# Side-chain replacements in a minibinder against peptidase inhibitor I78

The target is peptidase inhibitor I78 from Sphingomonas.

Target sequence: MNKALIAALPLIALAGCVDDRPGMPGPPSHRQCRAEAAQRFVGMPFTPQLQRRAQQAARARTVRVLYPGQPATMDYRIDRLNIMIGERNIVRSLSCG

Starting binder sequence: SKIVKKLEKKLAKLIRKFSGGKKADFDIFKASENGYVFLAFINGKIKFRSKAKKSELEKALKKIEKFFKKKLGISSKQFKEIKKLIIKILENQ

Predicted complex (target, then binder):
Amino acid sequence: MNKALIAALPLIALAGCVDDRPGMPGPPSHRQCRAEAAQRFVGMPFTPQLQRRAQQAARARTVRVLYPGQPATMDYRIDRLNIMIGERNIVRSLSCG
Amino acid sequence: SKIVKKLEKKLAKLIRKFSGGKKADFDIFKASENGYVFLAFINGKIKFRSKAKKSELEKALKKIEKFFKKKLGISSKQFKEIKKLIIKILENQ
């Protein structure tokens, strides 16, 4: 009577397919950046790591970094995160546009 | 603004005086239409960060006072002078 061999193997293999990392953003799938989701980065030193994390949190397709006195284009892009940098390399604001 | 930078210099001098010479800086800036960020640096490192709406200013000032007392040895009496400068900086943002 070999009852232990029949049912276990196929179910275990299917569980591996749902191991896509929850919380890792997939490709930006919506049309609108959410700057509210990245607000925790305001007041932090700007780094390339911060830029990547802020972009991922906001679900933005592109990022524009703006420094003091830098002119910005008048265009509005619904999927772009603007990172405004102030004195001491501190993130002053995050907005979509 | 030149006015805000002068007030920030006064604030830095007052904090250094009351803390017994500690190297501390305190930054205040407007992050959104009604949102402010408060940062404190000790020896160049961020040791305090708080975000507050204008309506939450009293609560934010109590957190700042607690931080200054605990980390810089600044008394409640001394903080009354610091608070006046913080409010002036906010008024000129």

All structures and outcomes described here are computational predictions, assessed at the binding interface, and none is measured.

## The binder's sheet and target residues Q39 to G43

Step 1 applies F29M/F41M/K51Q to the starting design, the first template. Binder F29 lies against target V42, I90 and R92, binder F41 against target R88, and binder K51 hydrogen-bonds to the backbone of target Q39. There is reason to expect that these replacements make binding neither appreciably stronger nor weaker. The variant cannot be placed reliably on the target, so contacts offer no explanation. The template is unchanged.

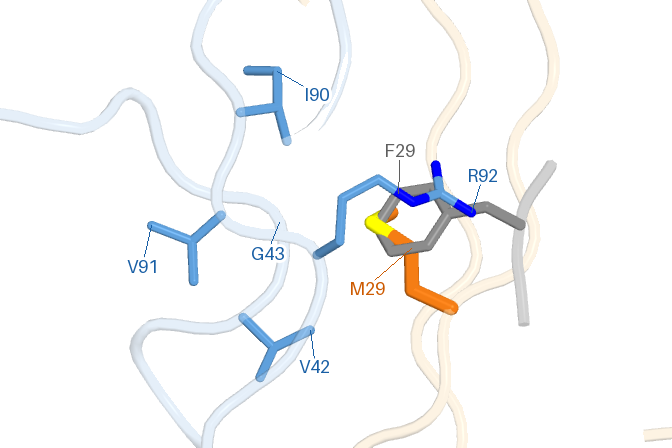
F29M near target V42, I90 and R92, with the old side chain gray, the new one orange and target residues blue. In every panel, a dashed line is a polar contact in that particular model; the description keeps to bonds found in a majority of the models.

Step 2 makes S32G/K51M. Binder S32, in a loop, has no lasting contact with the target, while K51, on strand 3, bonds to the target Q39 backbone. Following these replacements, the binder is predicted to bind more strongly, and it becomes the template. G32 forms a backbone hydrogen bond to target Q39, and M51 rests against target Q39 and R40. Binder F29 also gains target G43, and binder A31 and A31's neighbor on strand 2, V37, reach target V42. A more flexible loop and one less positive charge near target R40 may together let the sheet settle closer.

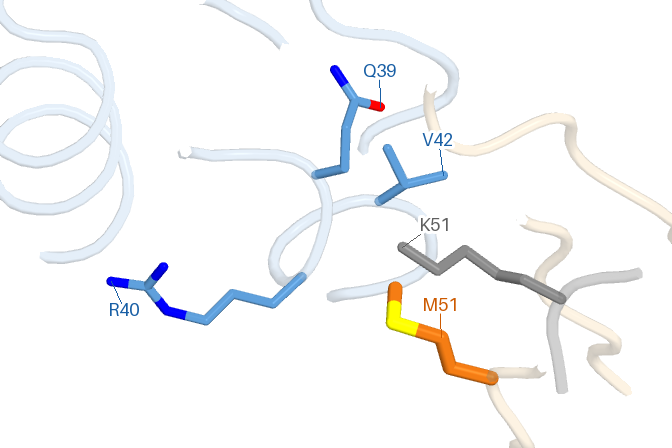
K51M beside target Q39, R40 and V42.

Step 3 makes A31V/R49S. Binder A31 touches target V42, and R49 hydrogen-bonds to the backbone of target R40 and V42. What the pair does, in the prediction, is greatly reduce binding, and it is discarded. No dependable complex emerges. Serine is probably too short to make the arginine's bonds, and valine may crowd target V42.

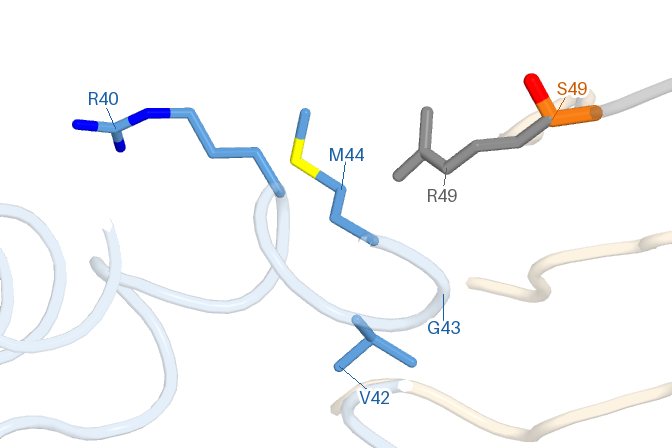
R49S, overlaid on the template's pose, with target R40, V42, G43 and M44.

Step 4 makes the single replacement V37F on strand 2, where valine contacts target V42. There is reason to expect that it makes binding much weaker, so the template keeps valine. The variant's placement is uncertain, but the space beside target V42 plausibly cannot hold an aromatic ring.

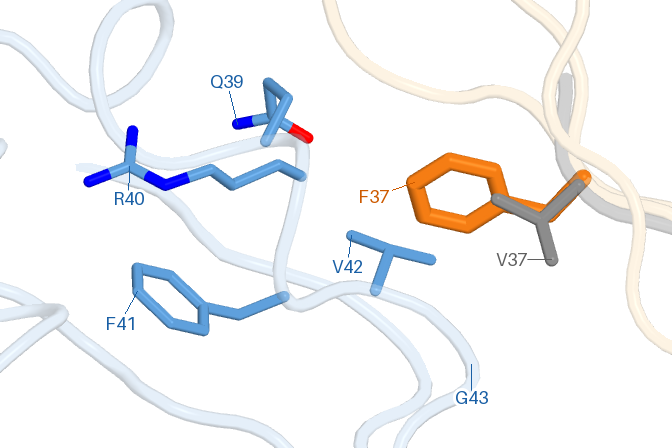
V37F, overlaid on the template's pose, with target Q39 through G43.

Step 5 makes G32K/R49A. The backbone of binder G32 bonds to target Q39, and R49 bonds to the main chain of target R40 and V42. Following this change, modelled binding is far weaker, and the template stands. No clear binding mode is found. Alanine cannot supply the arginine's hydrogen bonds, and lysine may disfavor a loop shape that glycine allows.

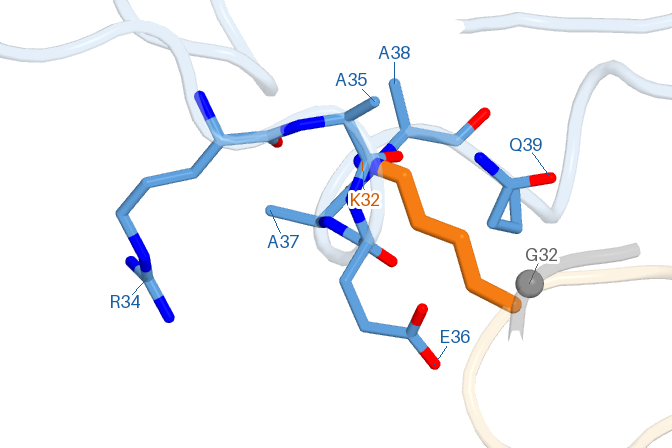
G32K, overlaid on the template's pose, with target R34 through Q39.

## The sheet face opposite target V42, P45, R88 and I90

Step 6 makes F41S on binder strand 2, where the phenylalanine leans on target R88 and I90. Its computed effect is to boost binding, and it is carried forward. Serine only grazes target R88, so new contacts do not explain the gain. The ring may have been too bulky for the two surfaces to meet comfortably.

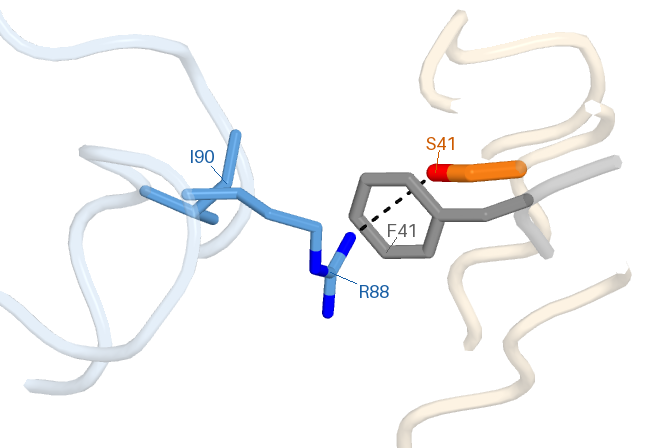
Binder F41S beside target R88 and I90.

Step 7 makes E33K/L39V/I46V. Binder E33 has no stable partner on the target, L39 only brushes target G43 and I90, and I46 sits against target P45. Together these replacements are expected to strengthen binding, and all enter the template. V39 now fits against target G43, and V46 meets both target P45 and I90, although binder M51 loses its packing with target Q39. K33 makes no persistent contact. Valine suits a β-strand, and shorter side chains may let the sheet approach the backbone exposed at the target's glycine.

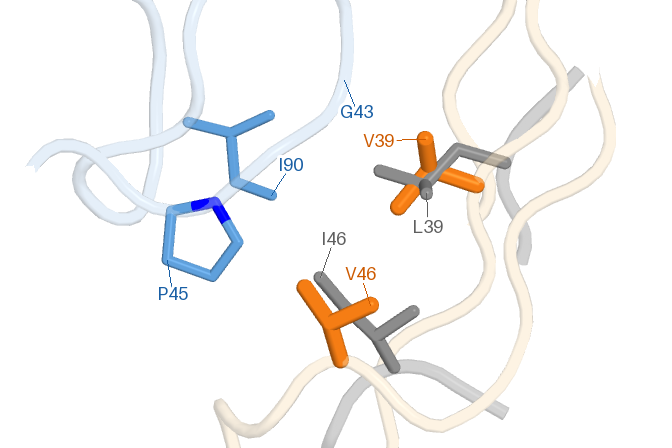
I46V and L39V with target G43, P45 and I90.

Step 8 makes D25E/A31L/V39Y. Binder D25 lies against target R88 and forms a salt bridge with it, while A31 and V39 contact target V42 and G43, respectively. Following these replacements, the binder is predicted to bind far more weakly, and none is kept. Its position on the target is unresolved. Each side chain grows, and leucine and tyrosine could hold the sheet away from the target loop.

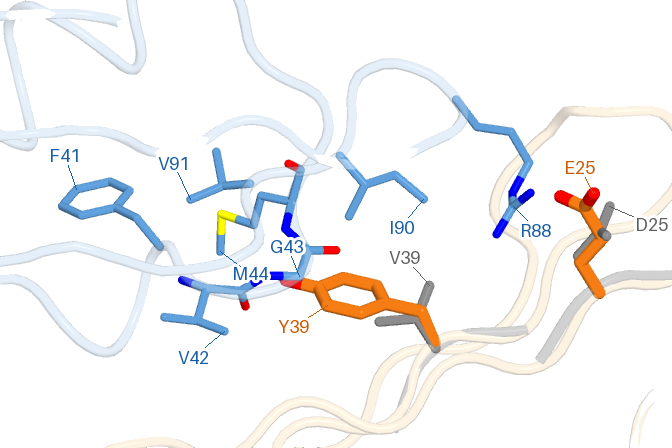
V39Y and D25E, overlaid on the template's pose, with target V42, G43, R88 and I90.

Step 9 makes F29L/V37A. Binder F29 spans target V42, G43, I90 and R92, and V37 also touches target V42. What this pair does is raise predicted binding, and the variant becomes the template. L29 retains target V42 and R92, and A37 still reaches target V42. The leucine touches less of the target than the ring did, so the gain may reflect a less crowded hydrophobic seat for the target's valine.

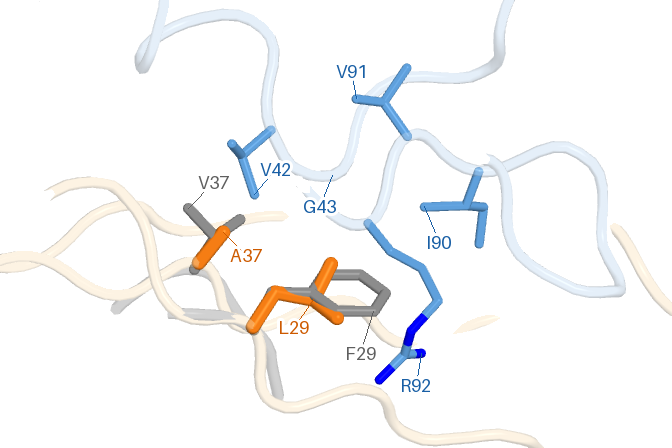
F29L and V37A with target V42, G43, I90 and R92.

Step 10 makes V39T/S41L/K88E. Binder V39 rests on target G43, S41 skims target R88 and I90, and binder K88, in helix 3, has no regular target contact. There is reason to expect weaker binding, and the template is retained. T39 hydrogen-bonds to the target G43 backbone, and L41 contacts target I90, which binder V46 loses. The new bond may not repay the cost of burying a hydroxyl group, and leucine may merely displace an existing contact.

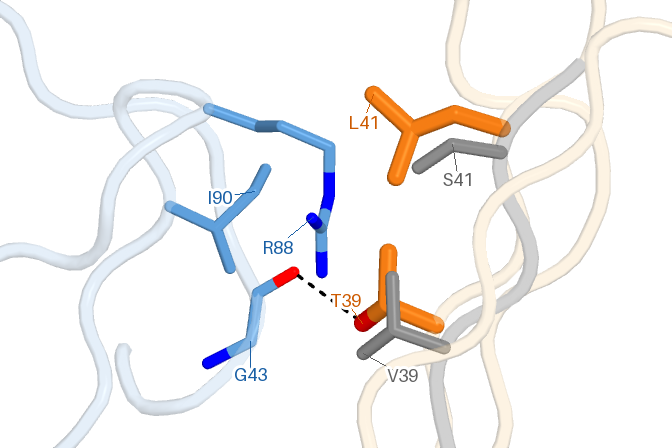
V39T and S41L with target G43, R88 and I90.

Step 11 makes A31M/V39L at the binder positions that touch target V42 and G43, respectively. With these replacements, computed binding is much weaker, and both are dropped. The prediction gives no trustworthy arrangement of the complex. As in step 8, larger side chains at these positions probably leave too little room for the target loop.

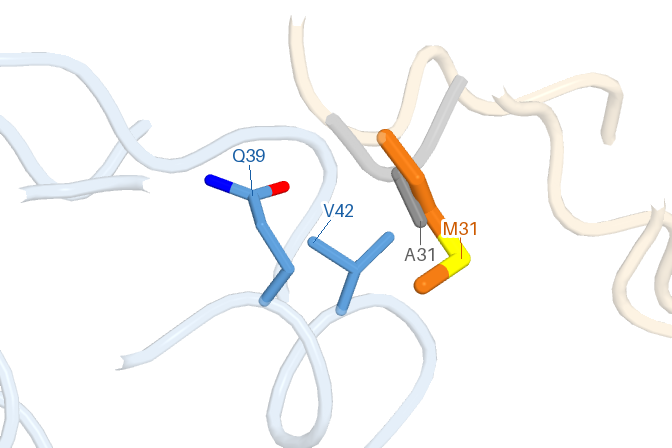
A31M beside target Q39 and V42.

## Strand 1 and target R88 and R92

Step 12 makes D25Y/D27Y. Both binder aspartates form salt bridges with target R88, and D27 also pairs with target R92. The predicted effect is to leave binding about as it was, so the template keeps its aspartates. Both tyrosines lie against target R88 and hydrogen-bond to it, and Y27 also bonds to target E87 and touches target I90. Aromatic packing and hydrogen bonds seem to compensate for the lost charge pairs.

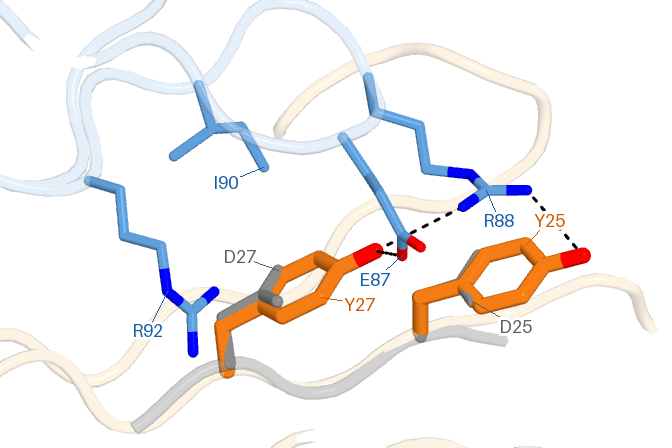
D27Y and D25Y with target E87, R88, I90 and R92.

Step 13 makes D27W/S41W. Binder D27 bridges target R88 and R92, while S41 has only glancing contact with target R88 and I90. These replacements are expected to make binding far weaker and are not adopted. W27 lies against target E87 and I90, W41 meets target R88 and I90, and binder K33 gains a backbone hydrogen bond to target E36. These additions apparently cannot offset losing the D27 salt bridges and the contact between binder V46 and target I90. Renewed bulk at binder position 41 may also cost something, in line with step 6.

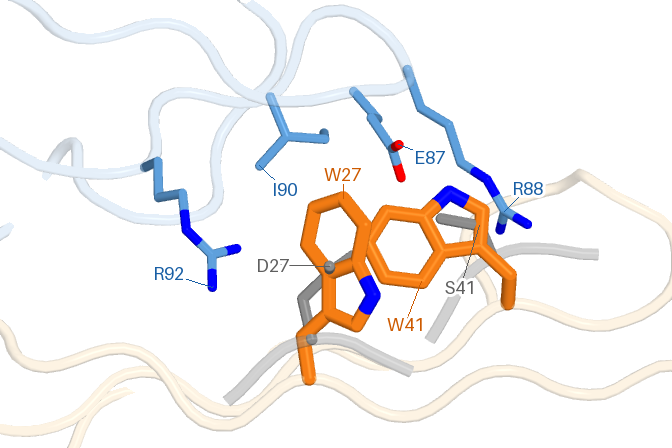
D27W and S41W with target E87, R88, I90 and R92.

Step 14 makes D27E/R49K, preserving both charges. Binder D27 pairs with target R88 and R92, while R49 bonds to the backbone of target R40 and V42 and lies along target G43 and M44. Following this change, the binder is predicted to bind much more weakly, and the template stays. E27 pairs only with target R88. K49 keeps the backbone bonds and the contact with target G43 but loses target M44. Side-chain length and shape thus appear to matter beyond charge, at one position or both.

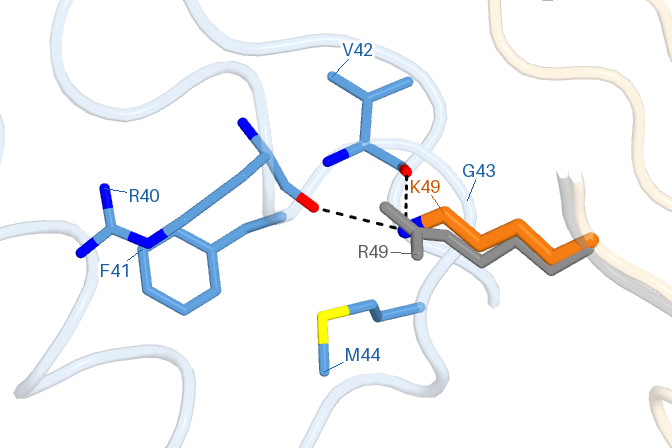
R49K beside target R40 through M44.

Step 15 makes D27Q/L29W. Binder D27 forms salt bridges with target R88 and R92, and L29 contacts target V42 and R92. What the pair does is sharply reduce modelled binding, and it is set aside. Q27 hydrogen-bonds to target R92 and the target E87 backbone, while W29 rests on target R92 and bonds to its backbone. Binder M51 gains target V42, but binder A31 and A37 lose it, and the bond from binder G32 to target Q39 disappears. The binder seems to shift, perhaps to accommodate the indole ring.

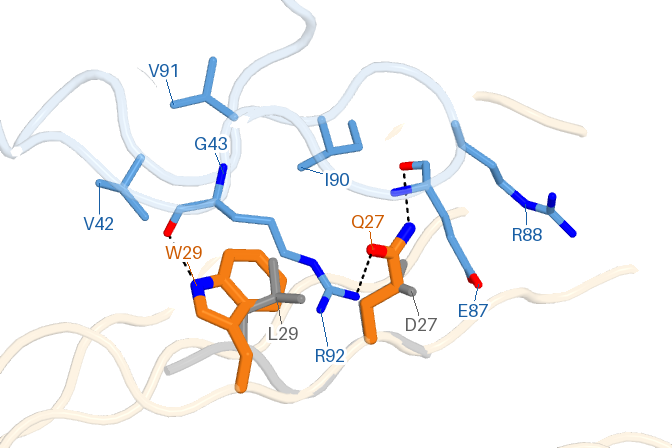
L29W and D27Q, with the old binder overlaid on the new pose, near target V42, E87 and R92.

## The surroundings of target V42

Step 16 makes A31Q/R49S/M51H. Binder A31 touches target V42, R49 engages target R40, V42, G43 and M44, and M51 lightly brushes target Q39, R40 and V42. There is reason to expect far weaker binding, so the template is unchanged. Q31 contacts target Q39 and bonds to its backbone, H51 stays marginal, and S49 holds no lasting contact. Losing the arginine's bonds and the alanine's fit against target V42 is a plausible cause.

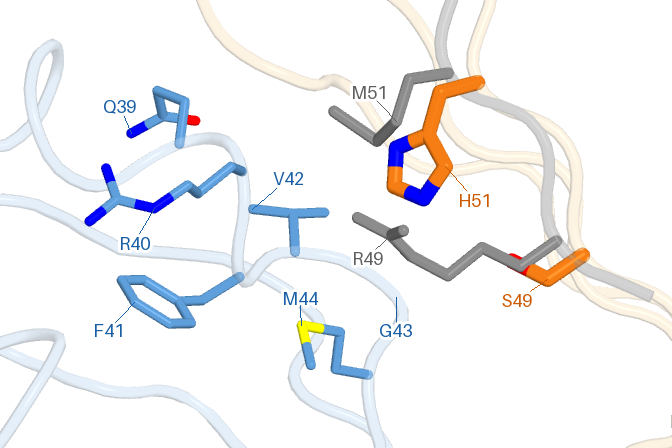
R49S and M51H with target Q39 through M44.

Step 17 makes D25P/L29V/R49E. Binder D25 pairs with target R88, L29 contacts target V42 and R92, and R49 bonds to the backbone of target R40 and V42. Following these replacements, predicted binding is much weaker, and none is retained. No well-defined complex results. Glutamate cannot donate hydrogen bonds to backbone carbonyls as arginine does, and proline removes a charge and may distort strand 1.

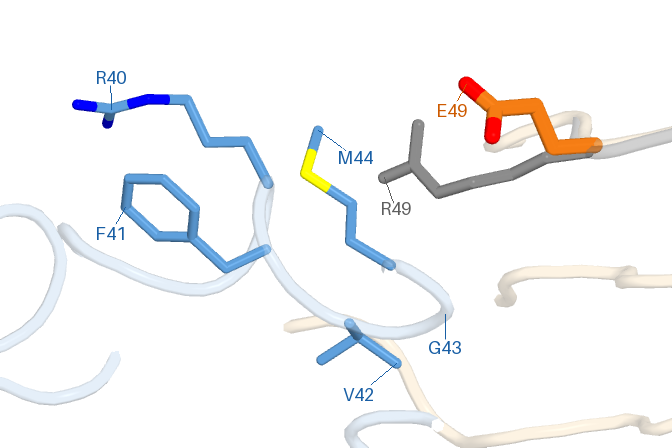
R49E, overlaid on the template's pose, with target R40 through M44.

Step 18 makes D25M/L29A/A37R. Binder D25 pairs with target R88, and L29 and A37 both touch target V42, with L29 also reaching target R92. The computed effect is a large loss of binding, and the template stands. The variant's orientation is uncertain. Alanine may be too short to replace leucine, arginine brings bulk and charge to a tight nonpolar site, and methionine cannot form a salt bridge.

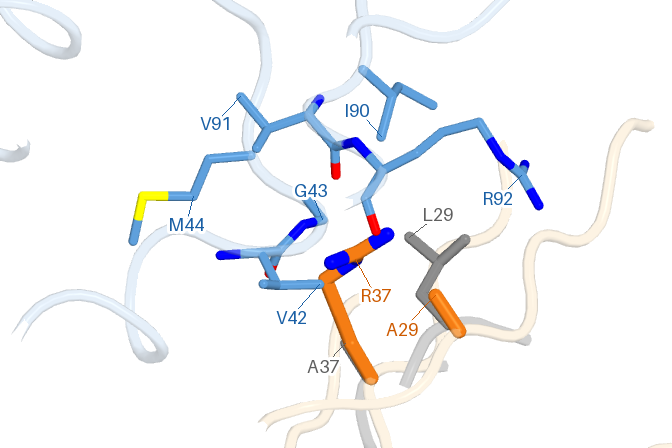
L29A and A37R, overlaid on the template's pose, with target V42, G43, I90 and R92.

Step 19 makes D25Q/A31T, changing a binder residue that pairs with target R88 and one that touches target V42. These replacements are expected to weaken binding and are not kept. Q25 still lies against target R88 but without the salt bridge, and T31 still meets target V42. The missing charge, a larger and more polar neighbor for the target's valine, or both could be responsible.

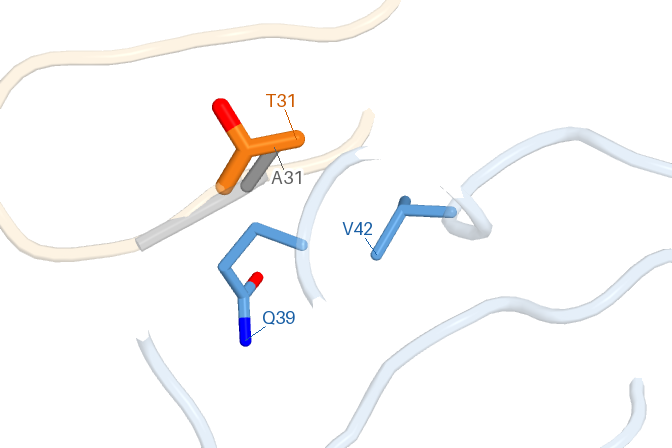
A31T beside target Q39 and V42.

## The whole interface

The best design is the template from step 9. It carries F29L/S32G/E33K/V37A/L39V/F41S/I46V/K51M, has a confidently modelled interface, and is predicted to bind far more strongly than the starting design.

Final binder sequence: SKIVKKLEKKLAKLIRKFSGGKKADFDILKAGKNGYAFVASINGKVKFRSMAKKSELEKALKKIEKFFKKKLGISSKQFKEIKKLIIKILENQ

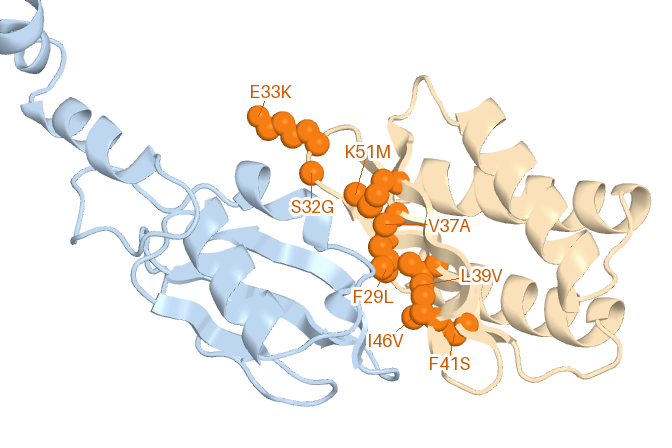
The final complex, with the target pale blue, the binder pale orange and side chains that differ from the start as orange spheres.

The predictions favor a sheet of compact side chains against the target loop from V42 to P45. Binder L29, A31 and A37 surround target V42, binder V39 covers target G43, and binder V46 meets target P45 and I90. These positions suit small or medium aliphatic residues, with a small residue such as serine at binder position 41.

Polar contacts flank this patch. The predictions favor arginine at binder position 49 to bond with the backbone of target R40 and V42, and every variant lacking it fares far worse, even one with lysine. Glycine at binder position 32 supplies a backbone bond to target Q39. Aspartates at binder positions 25 and 27 complement target R88 and R92, although a pair of tyrosines does about as well.

The changes to avoid are added bulk at binder positions 29, 31, 37, 39 and 41, loss of binder R49, and uncompensated loss of the salt bridges. Only V37F and F41S are tested alone, so the other preferences are inferred from combined replacements.